# Nanobody variants against a molybdopterin synthase subunit

The target is the molybdopterin synthase sulfur carrier subunit from Anopheles gambiae.

Target sequence: MSNTDSVRVKLLFFAKSRELAGVSGTDDFLVPHAEIKCSELLDLICNRYNLSIIRNNVILAHNEQYCADLSETIRIRNGDELAVIPPISGG

Starting nanobody, numbered sequentially along the chain: QLQLVESGGGLVQAGGSLRLSCTASGSTRAMGWFRQGPGKEREFVAVIQFRNGRTYYVDSVKGRFTISRDNAKNTLYLQMNSLKSEDTAVYYCAADRSSPPYFDYWGKGTRVTVSS

Here is the predicted structure of the unmutated complex.
């Protein structure tokens, strides 16, 4: 079974997403395909880190660029940075 | 300290329009509008990243709201058209200046009330 298209990325959480995830991030999050829809990527992250309750309230960023549309497909490379950015709740 | 000052909120009938403004006291990488409706959690509305001009909108406002900026005045705008009662909220301007935390700076908010 080959994962030759998969990539490993840094993942960051802030505020509510950090609180729900229980960690500030990881340096080693596996993305199964280097070209991936933003919606699929956000689903993977939310399912893995218990963020489903805020799924529709967060912004996904890739290398400090916000995804313009969740239907957009982005190209991810090993060592890239993803961030899950909630609106401020509780400071 | 970066300061963000919102203006332009008010009472408007459903179907109407409003334009919100937010002036930043210094440079930013990105700015955005967030809102909190009665009894709801704060949600993002629209974001613009200044380096590349890319914009991002929550689905519920696409086609109705437009985020823009005036680089010379360091001012962010939100043009809100075809307003609905569910758009009633306190709207907050927020700015992203540093890595790793995003949107570290927030205004006091401006209230928008949409009546039917």
């Amino acid at each position: 079974m080959s994962n030759t298209d998969s990539v490993r990325v840094k993942l960051l959480f802030f505020a509510k997403s950090r609180e729900l995830a229980g960690v500030s991030g990881t340096d080693d999050f596996l993305v199964p395909h280097a070209e991936i829809k933003c919606s699929e990527l956000l689903d993977l992250i939310c399912n893995r880190y218990n963020l489903s309750i805020i799924r529709n309230n967060v912004i996904l960023a890739h290398n400090e660029q916000y995804c313009a549309d969740l239907s957009e497909t982005i190209r991810i490379r090993n060592g890239d940075e993803l961030a899950v950015i909630p609106p401020i709740s509780g400071g | 300290q970066l300061q963000l000052v919102e203006s332009g909120g008010g009472l408007v009938q459903a179907g109407g329009s409003l334009r919100l403004s937010c002036t930043a006291s210094g440079s930013t990488r990105a700015m955005g509008w967030f809102r909190q409706g009665p009894g709801k959690e704060r949600e993002f509305v629209a974001v613009i990243q200044f380096r590349n001009g890319r914009t991002y909108y929550v689905d519920s406002v696409k086609g109705r709201f437009t985020i823009s900026r005036d680089n010379a005045k360091n001012t962010l705008y939100l043009q809100m058209n075809s307003l609905k009662s569910e758009d009633t909220a306190v709207y907050y301007c927020a700015a992203d200046r540093s890595s790793p935390p995003y949107f570290d700076y927030w205004g006091k908010g401006t209230r928008v009330t949409v009546s039917s």

All structures and outcomes here are computed predictions, and none has been tested experimentally.

Problem 1. What happens when the starting binder changes from P to G at position 100? Solution. The edit is predicted to be neutral, leaving an equally poor design. Glycine frees a backbone that proline restrains, but neither version docks convincingly. The start remains the current lead.

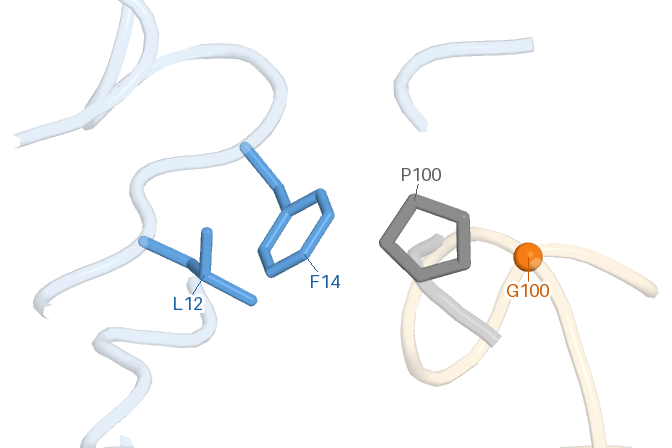
P to G at position 100, with the old side chain gray, the new one orange and target L12 and F14 blue. Dashes in these pictures mark polar contacts in a single prediction; some don't hold up in repeat predictions, and the text doesn't count them.

Problem 2. How does A to S at position 30 fare? Solution. This mutant fares as poorly as the current lead. Serine adds a small hydroxyl group, but there is still no reliable complex in which to look for its partner.

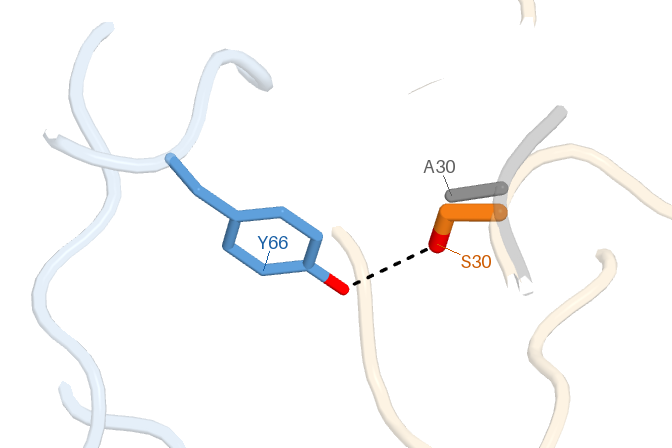
A to S at position 30, with target Y66.

Problem 3. What follows from Q to H at position 49 together with R to K at position 54? Solution. The pair is predicted to be neutral and is set aside. One edit introduces a ring and the other conserves a positive charge, yet the binder's placement stays uncertain.

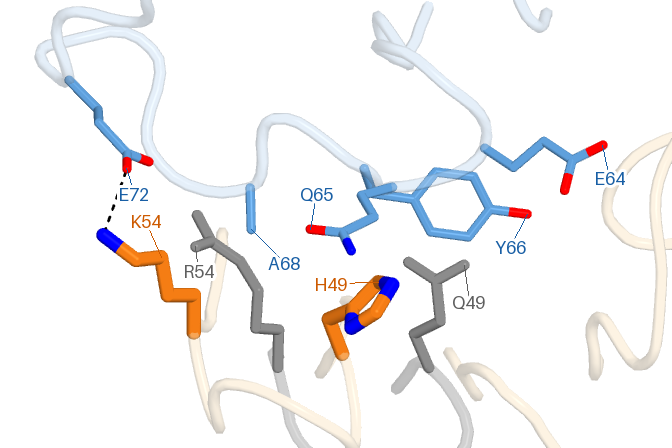
Q to H at position 49 and R to K at position 54, with target E64, Q65, Y66 and E72.

Problem 4. What is the effect of P to L at position 101 with F to S at position 103? Solution. The prediction is just as poor as before, and neither edit is kept. The binder gains one hydrophobic side chain and loses another without settling on a site.

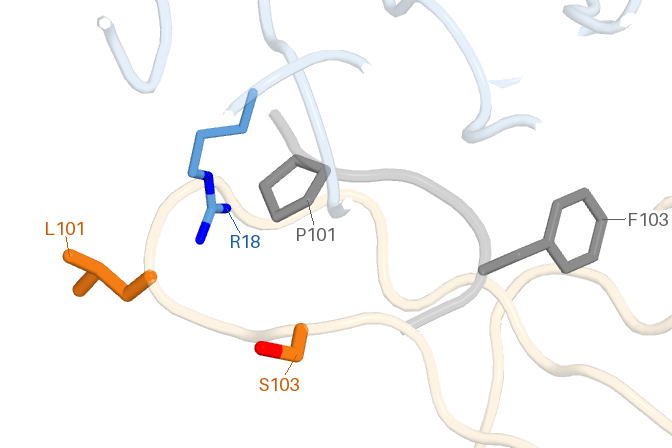
P to L at position 101 and F to S at position 103, with target R18 and the old binder overlaid on the new pose.

Problem 5. How does F to I at position 103 compare with the current lead? Solution. It is predicted to be tolerated, with no real gain. Neither the aromatic ring nor the branched chain yields a trustworthy placement, so F103 stays.

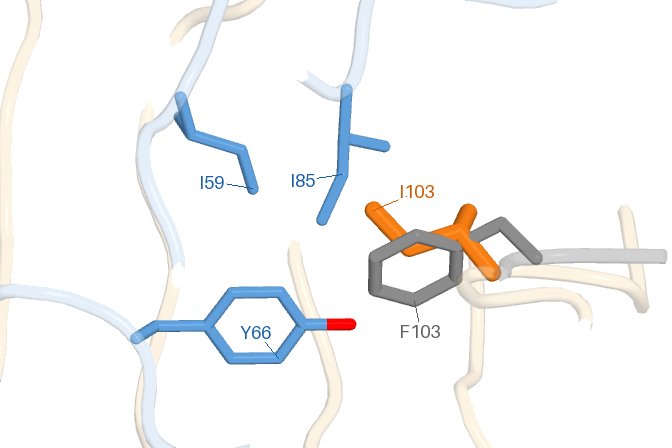
F to I at position 103, with target I59, Y66 and I85.

Problem 6. What does P to E at position 101 do? Solution. The predicted effect is neutral, and the design stays poor. Replacing proline with a flexible, negatively charged residue is not enough to define an interface.

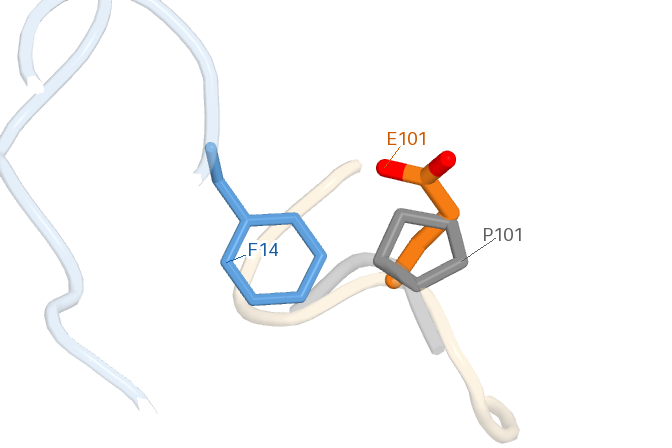
P to E at position 101, with target F14.

Problem 7. What comes of Y to V at position 102? Solution. This edit is predicted to be neutral. Docking is as uncertain with the small valine as with tyrosine, so the start is still the current lead.

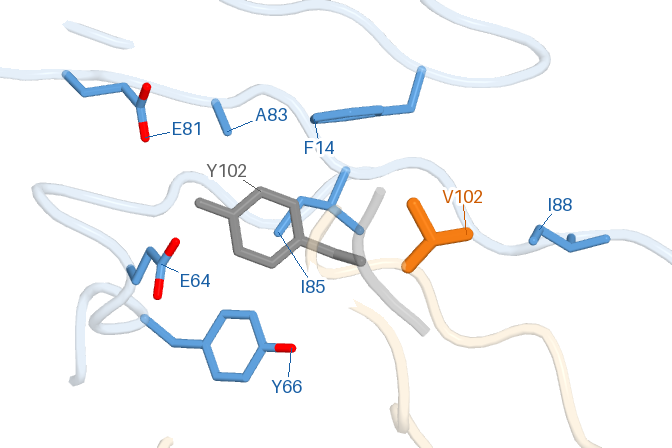
Y to V at position 102, with target F14, E64, Y66 and I85.

Problem 8. How does T to L at position 55 with P to L at position 101 fare? Solution. The pair is predicted to be advantageous and becomes the current lead. The binder now has a defined placement, with its L101 against target A61, E64 and I85, and its L55 grazing target A68. Leucine plausibly suits the nonpolar surface of target A61 and I85. Neither edit can take sole credit, however, and L101 brings no gain alongside S103 in mutant 4.

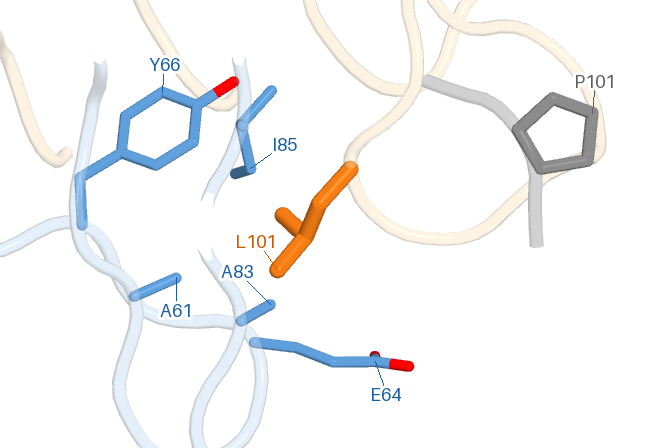
P to L at position 101, with target A61, E64 and I85 and the old binder overlaid on the new pose.

Problem 9. What happens with Y to E at position 102? Solution. It is predicted to be tolerated, and the current lead stands. Tyrosine rests against target F14 and I88, whereas glutamate keeps only F14. Binder W106 shifts from target I88 to a hydrogen bond with S89, while binder V47 and R54 lose their packing on target I59 and Q65, respectively. The ring appears dispensable.

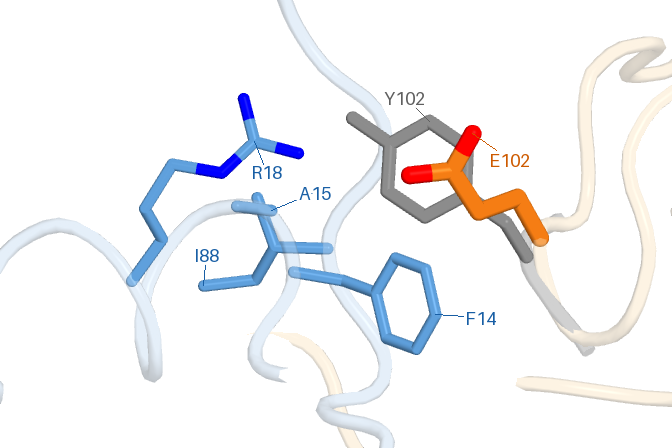
Y to E at position 102, with target F14, A15, R18 and I88.

Problem 10. What is the effect of Q to R at position 49? Solution. The edit is predicted to be severely damaging. Glutamine lies against target Y66 and hydrogen bonds to the backbone of target E64 and Y66. With arginine, no reliable complex remains, perhaps because the longer side chain cannot fit so close to this loop.

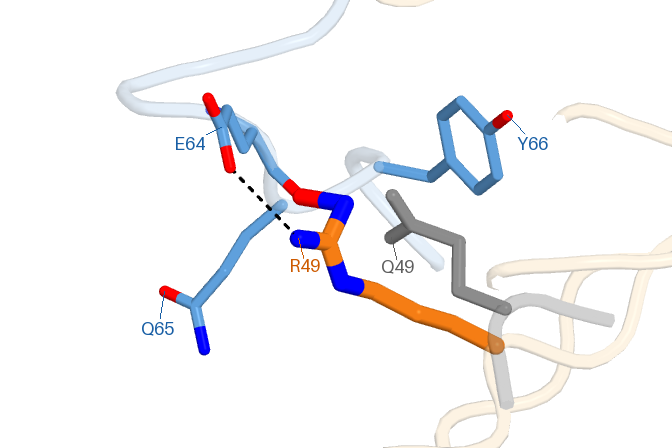
Q to R at position 49, with target E64, Q65 and Y66.

Problem 11. How does F to T at position 50 fare? Solution. Threonine is predicted to be tolerated but is not carried forward. Neither residue touches the target consistently. Elsewhere, binder S99 gains a hydrogen bond to target E64, and binder Y102 and W106 leave target I88 for G91 and P87, respectively, with no net benefit.

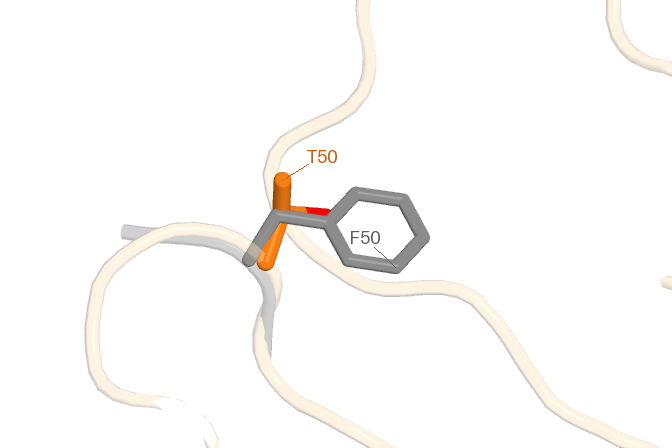
F to T at position 50, with no target residue near enough to draw.

Problem 12. What does D to G at position 96 do? Solution. This mutant is predicted to be strongly advantageous and becomes the current lead. Neither residue makes a lasting target contact, but binder P100 gains a backbone hydrogen bond to target Y66, while binder Y102 loses target I88. Removing a charge or adding flexibility may let the binder loop settle better, though the contacts alone do not explain so large a gain.

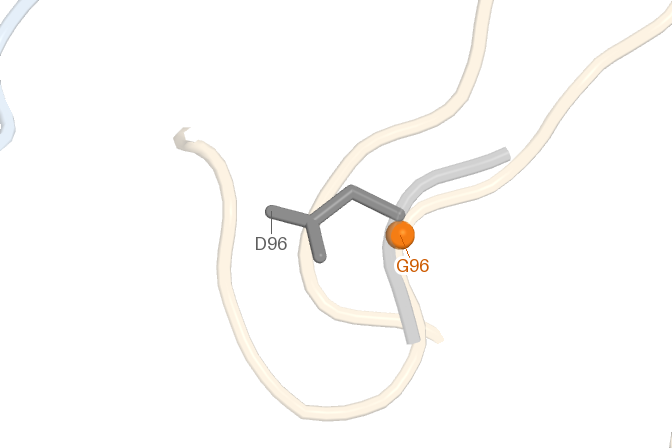
D to G at position 96, with no target residue close enough to show.

Problem 13. With G96 in place, what comes of Y to E at position 102? Solution. Once again it is predicted to be tolerated, and Y102 stays. Both residues lean on target F14, which suggests that glutamate's methylene groups can supply the packing needed there.

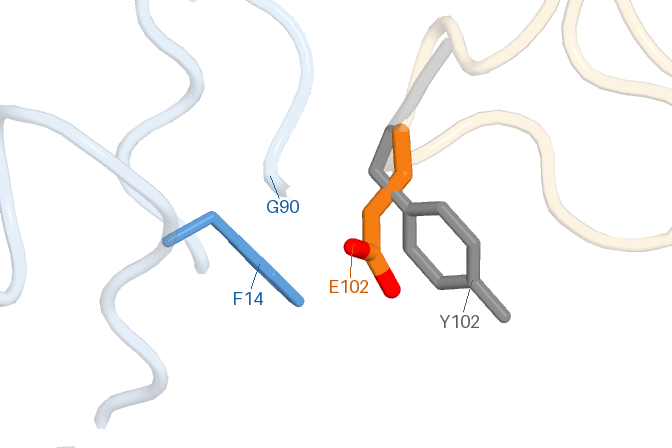
Y to E at position 102, with target F14 and G90.

Problem 14. What follows from Q to Y at position 49 with L to N at position 101? Solution. Together they are predicted to be highly damaging. The binder no longer docks reliably, giving up Q49's hydrogen bonds to the target backbone and L101's packing against target F14, E64, A83 and I85. Tyrosine may crowd the loop, and polar asparagine may suit the largely nonpolar patch poorly, but their effects cannot be separated.

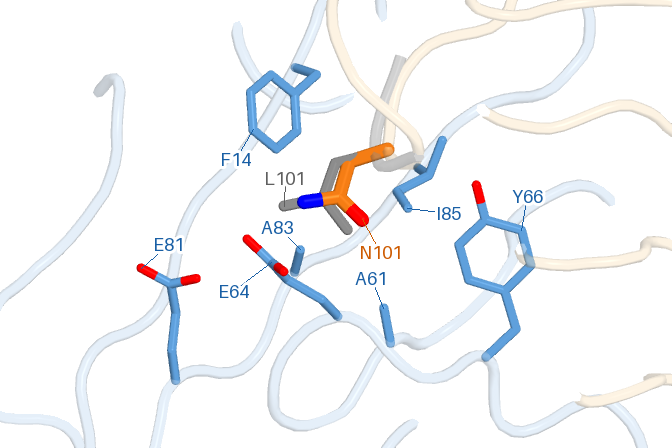
L to N at position 101, with target F14, E64, A83 and I85.

Problem 15. How does Q to F at position 49 with Y to W at position 56 compare? Solution. The combination is predicted to be severely damaging. In the current lead, Q49 engages target E64 and Y66, and binder Y56 lies against target I59. The mutant has no dependable placement. Both side chains grow, so crowding is plausible, and either edit could be responsible.

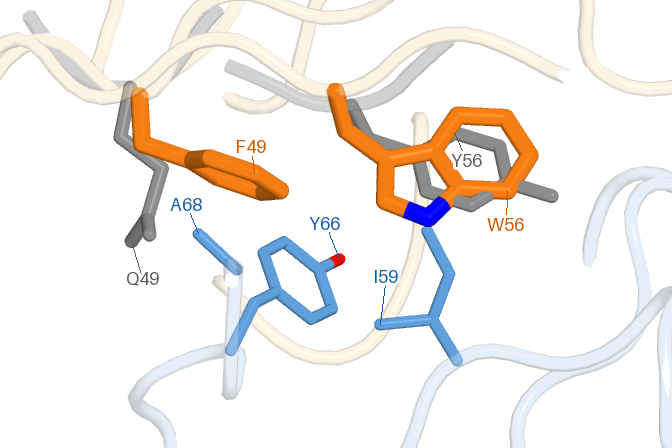
Q to F at position 49 and Y to W at position 56, with target I59, Y66 and A68 and the old binder overlaid on the new pose.

Problem 16. What happens with Q to E at position 49? Solution. Glutamate is predicted to be slightly advantageous and joins the current lead. It keeps the packing against target Y66 but, lacking glutamine's amide donor, loses the backbone hydrogen bonds. Binder N52 gains a hydrogen bond to the backbone of target E64, while binder F44 loses its backbone bond to target N57. Since glutamate and glutamine are similar in shape, fit may matter more here than hydrogen bonding.

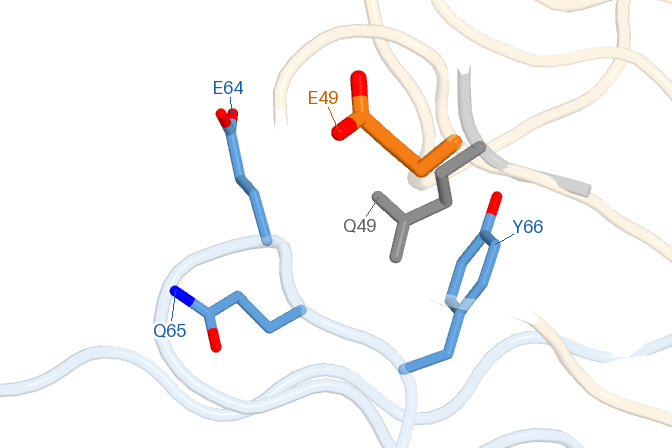
Q to E at position 49, with target E64, Q65 and Y66.

Problem 17. What is the effect of F to M at position 103? Solution. It is predicted to be highly damaging. Phenylalanine only brushes target Y66 and I85, yet with methionine the placement becomes uncertain. Such light contacts do not explain the loss, so the ring may instead brace the binder's own loop. Mutants 4 and 5 alter this position without penalty, but in a design with no settled interface to lose.

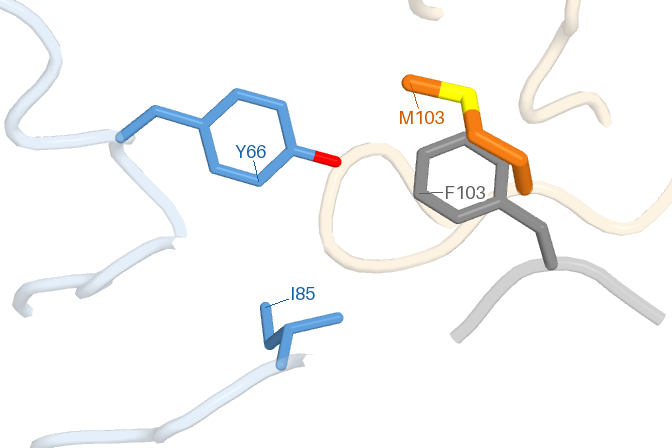
F to M at position 103, with target Y66 and I85.

Problem 18. How does R to N at position 54 fare? Solution. The edit is predicted to be mildly advantageous and is carried forward. Asparagine gives up the salt bridge to target E72, but keeps the contact with target Q65 and the hydrogen bond to the Y66 backbone. Binder N54 and Y56 now both press against target Y66, while binder P100 stops doing so and binder N52 loses its bond to target E64. The shorter side chain may fit this loop more snugly.

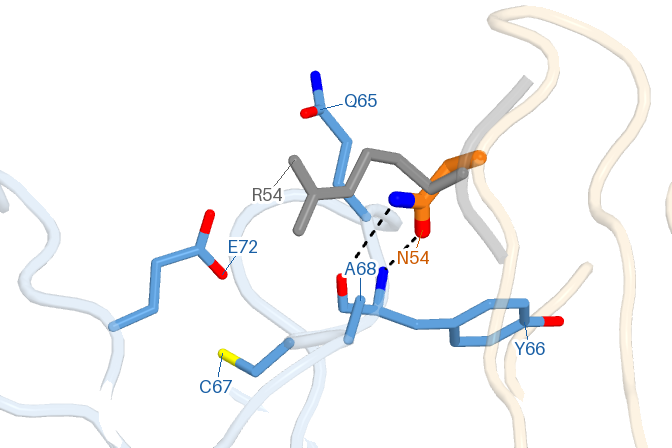
R to N at position 54, with target Q65, Y66 and E72.

Problem 19. What comes of F to T at position 50 with N to R at position 54? Solution. The pair is predicted to be severely damaging, so the current lead stands. Position 50 still makes no steady contact. Arginine keeps the backbone hydrogen bond and restores the salt bridge to target E72, but loses the packing on target Q65 and Y66. Binder Y56 and W106 also lose their packing on target Y66 and S89, respectively, although new contacts form with target N57, V58 and I88. Mutants 11 and 18 suggest only small separate effects, so the loss may depend on the combination or on the edits now surrounding it.

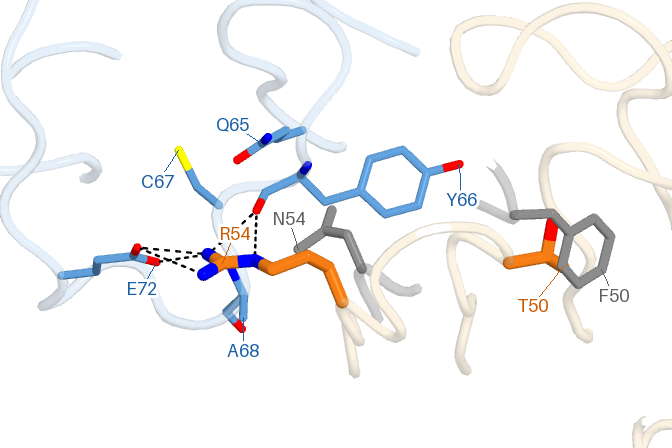
F to T at position 50 and N to R at position 54, with target Q65, Y66 and E72.

The best design overall is mutant 18, which carries E49, N54, L55, G96 and L101. It ranks far above the start, and its interface is predicted with confidence.

Final sequence: QLQLVESGGGLVQAGGSLRLSCTASGSTRAMGWFRQGPGKEREFVAVIEFRNGNLYYVDSVKGRFTISRDNAKNTLYLQMNSLKSEDTAVYYCAAGRSSPLYFDYWGKGTRVTVSS

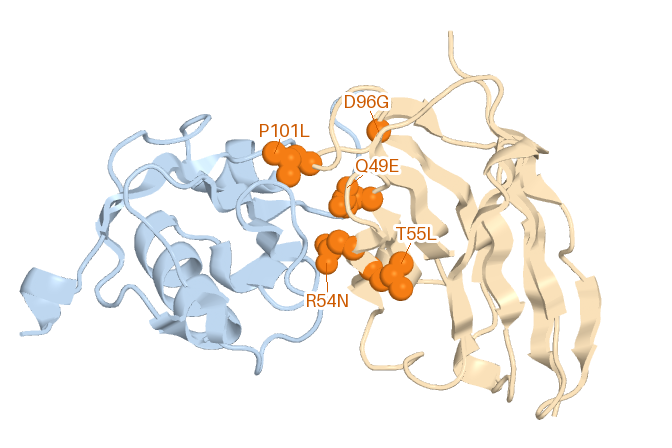
The whole final complex, with the target pale blue, the binder pale orange and side chains that differ from the start as orange spheres.

The predictions favor a binder that covers the target's nonpolar surface and fits closely around its E64 to Y66 loop. Hydrophobic side chains do the covering: binder L101 meets target F14, A83 and I85, and binder F44 spans target N57 to I59 and I85 to P87. Binder V47, E49, N54 and Y56 surround target Y66, while binder N54 and P100 hydrogen bond to it. Binder R29 and R51 form salt bridges with target E64, although neither they nor binder F44 are varied here.

Within the binder, the predictions favor glutamate or glutamine at position 49, asparagine narrowly over arginine at 54, and leucines at 55 and 101 as a pair. Glycine at 96 and phenylalanine at 103 matter despite little or no target contact, whereas 102 accepts tyrosine or glutamate. The predictions argue against arginine at 49, methionine at 103, and threonine at 50 combined with arginine at 54. Aromatic residues at 49, tryptophan at 56 and asparagine at 101 are also suspect, though that evidence comes only from paired edits.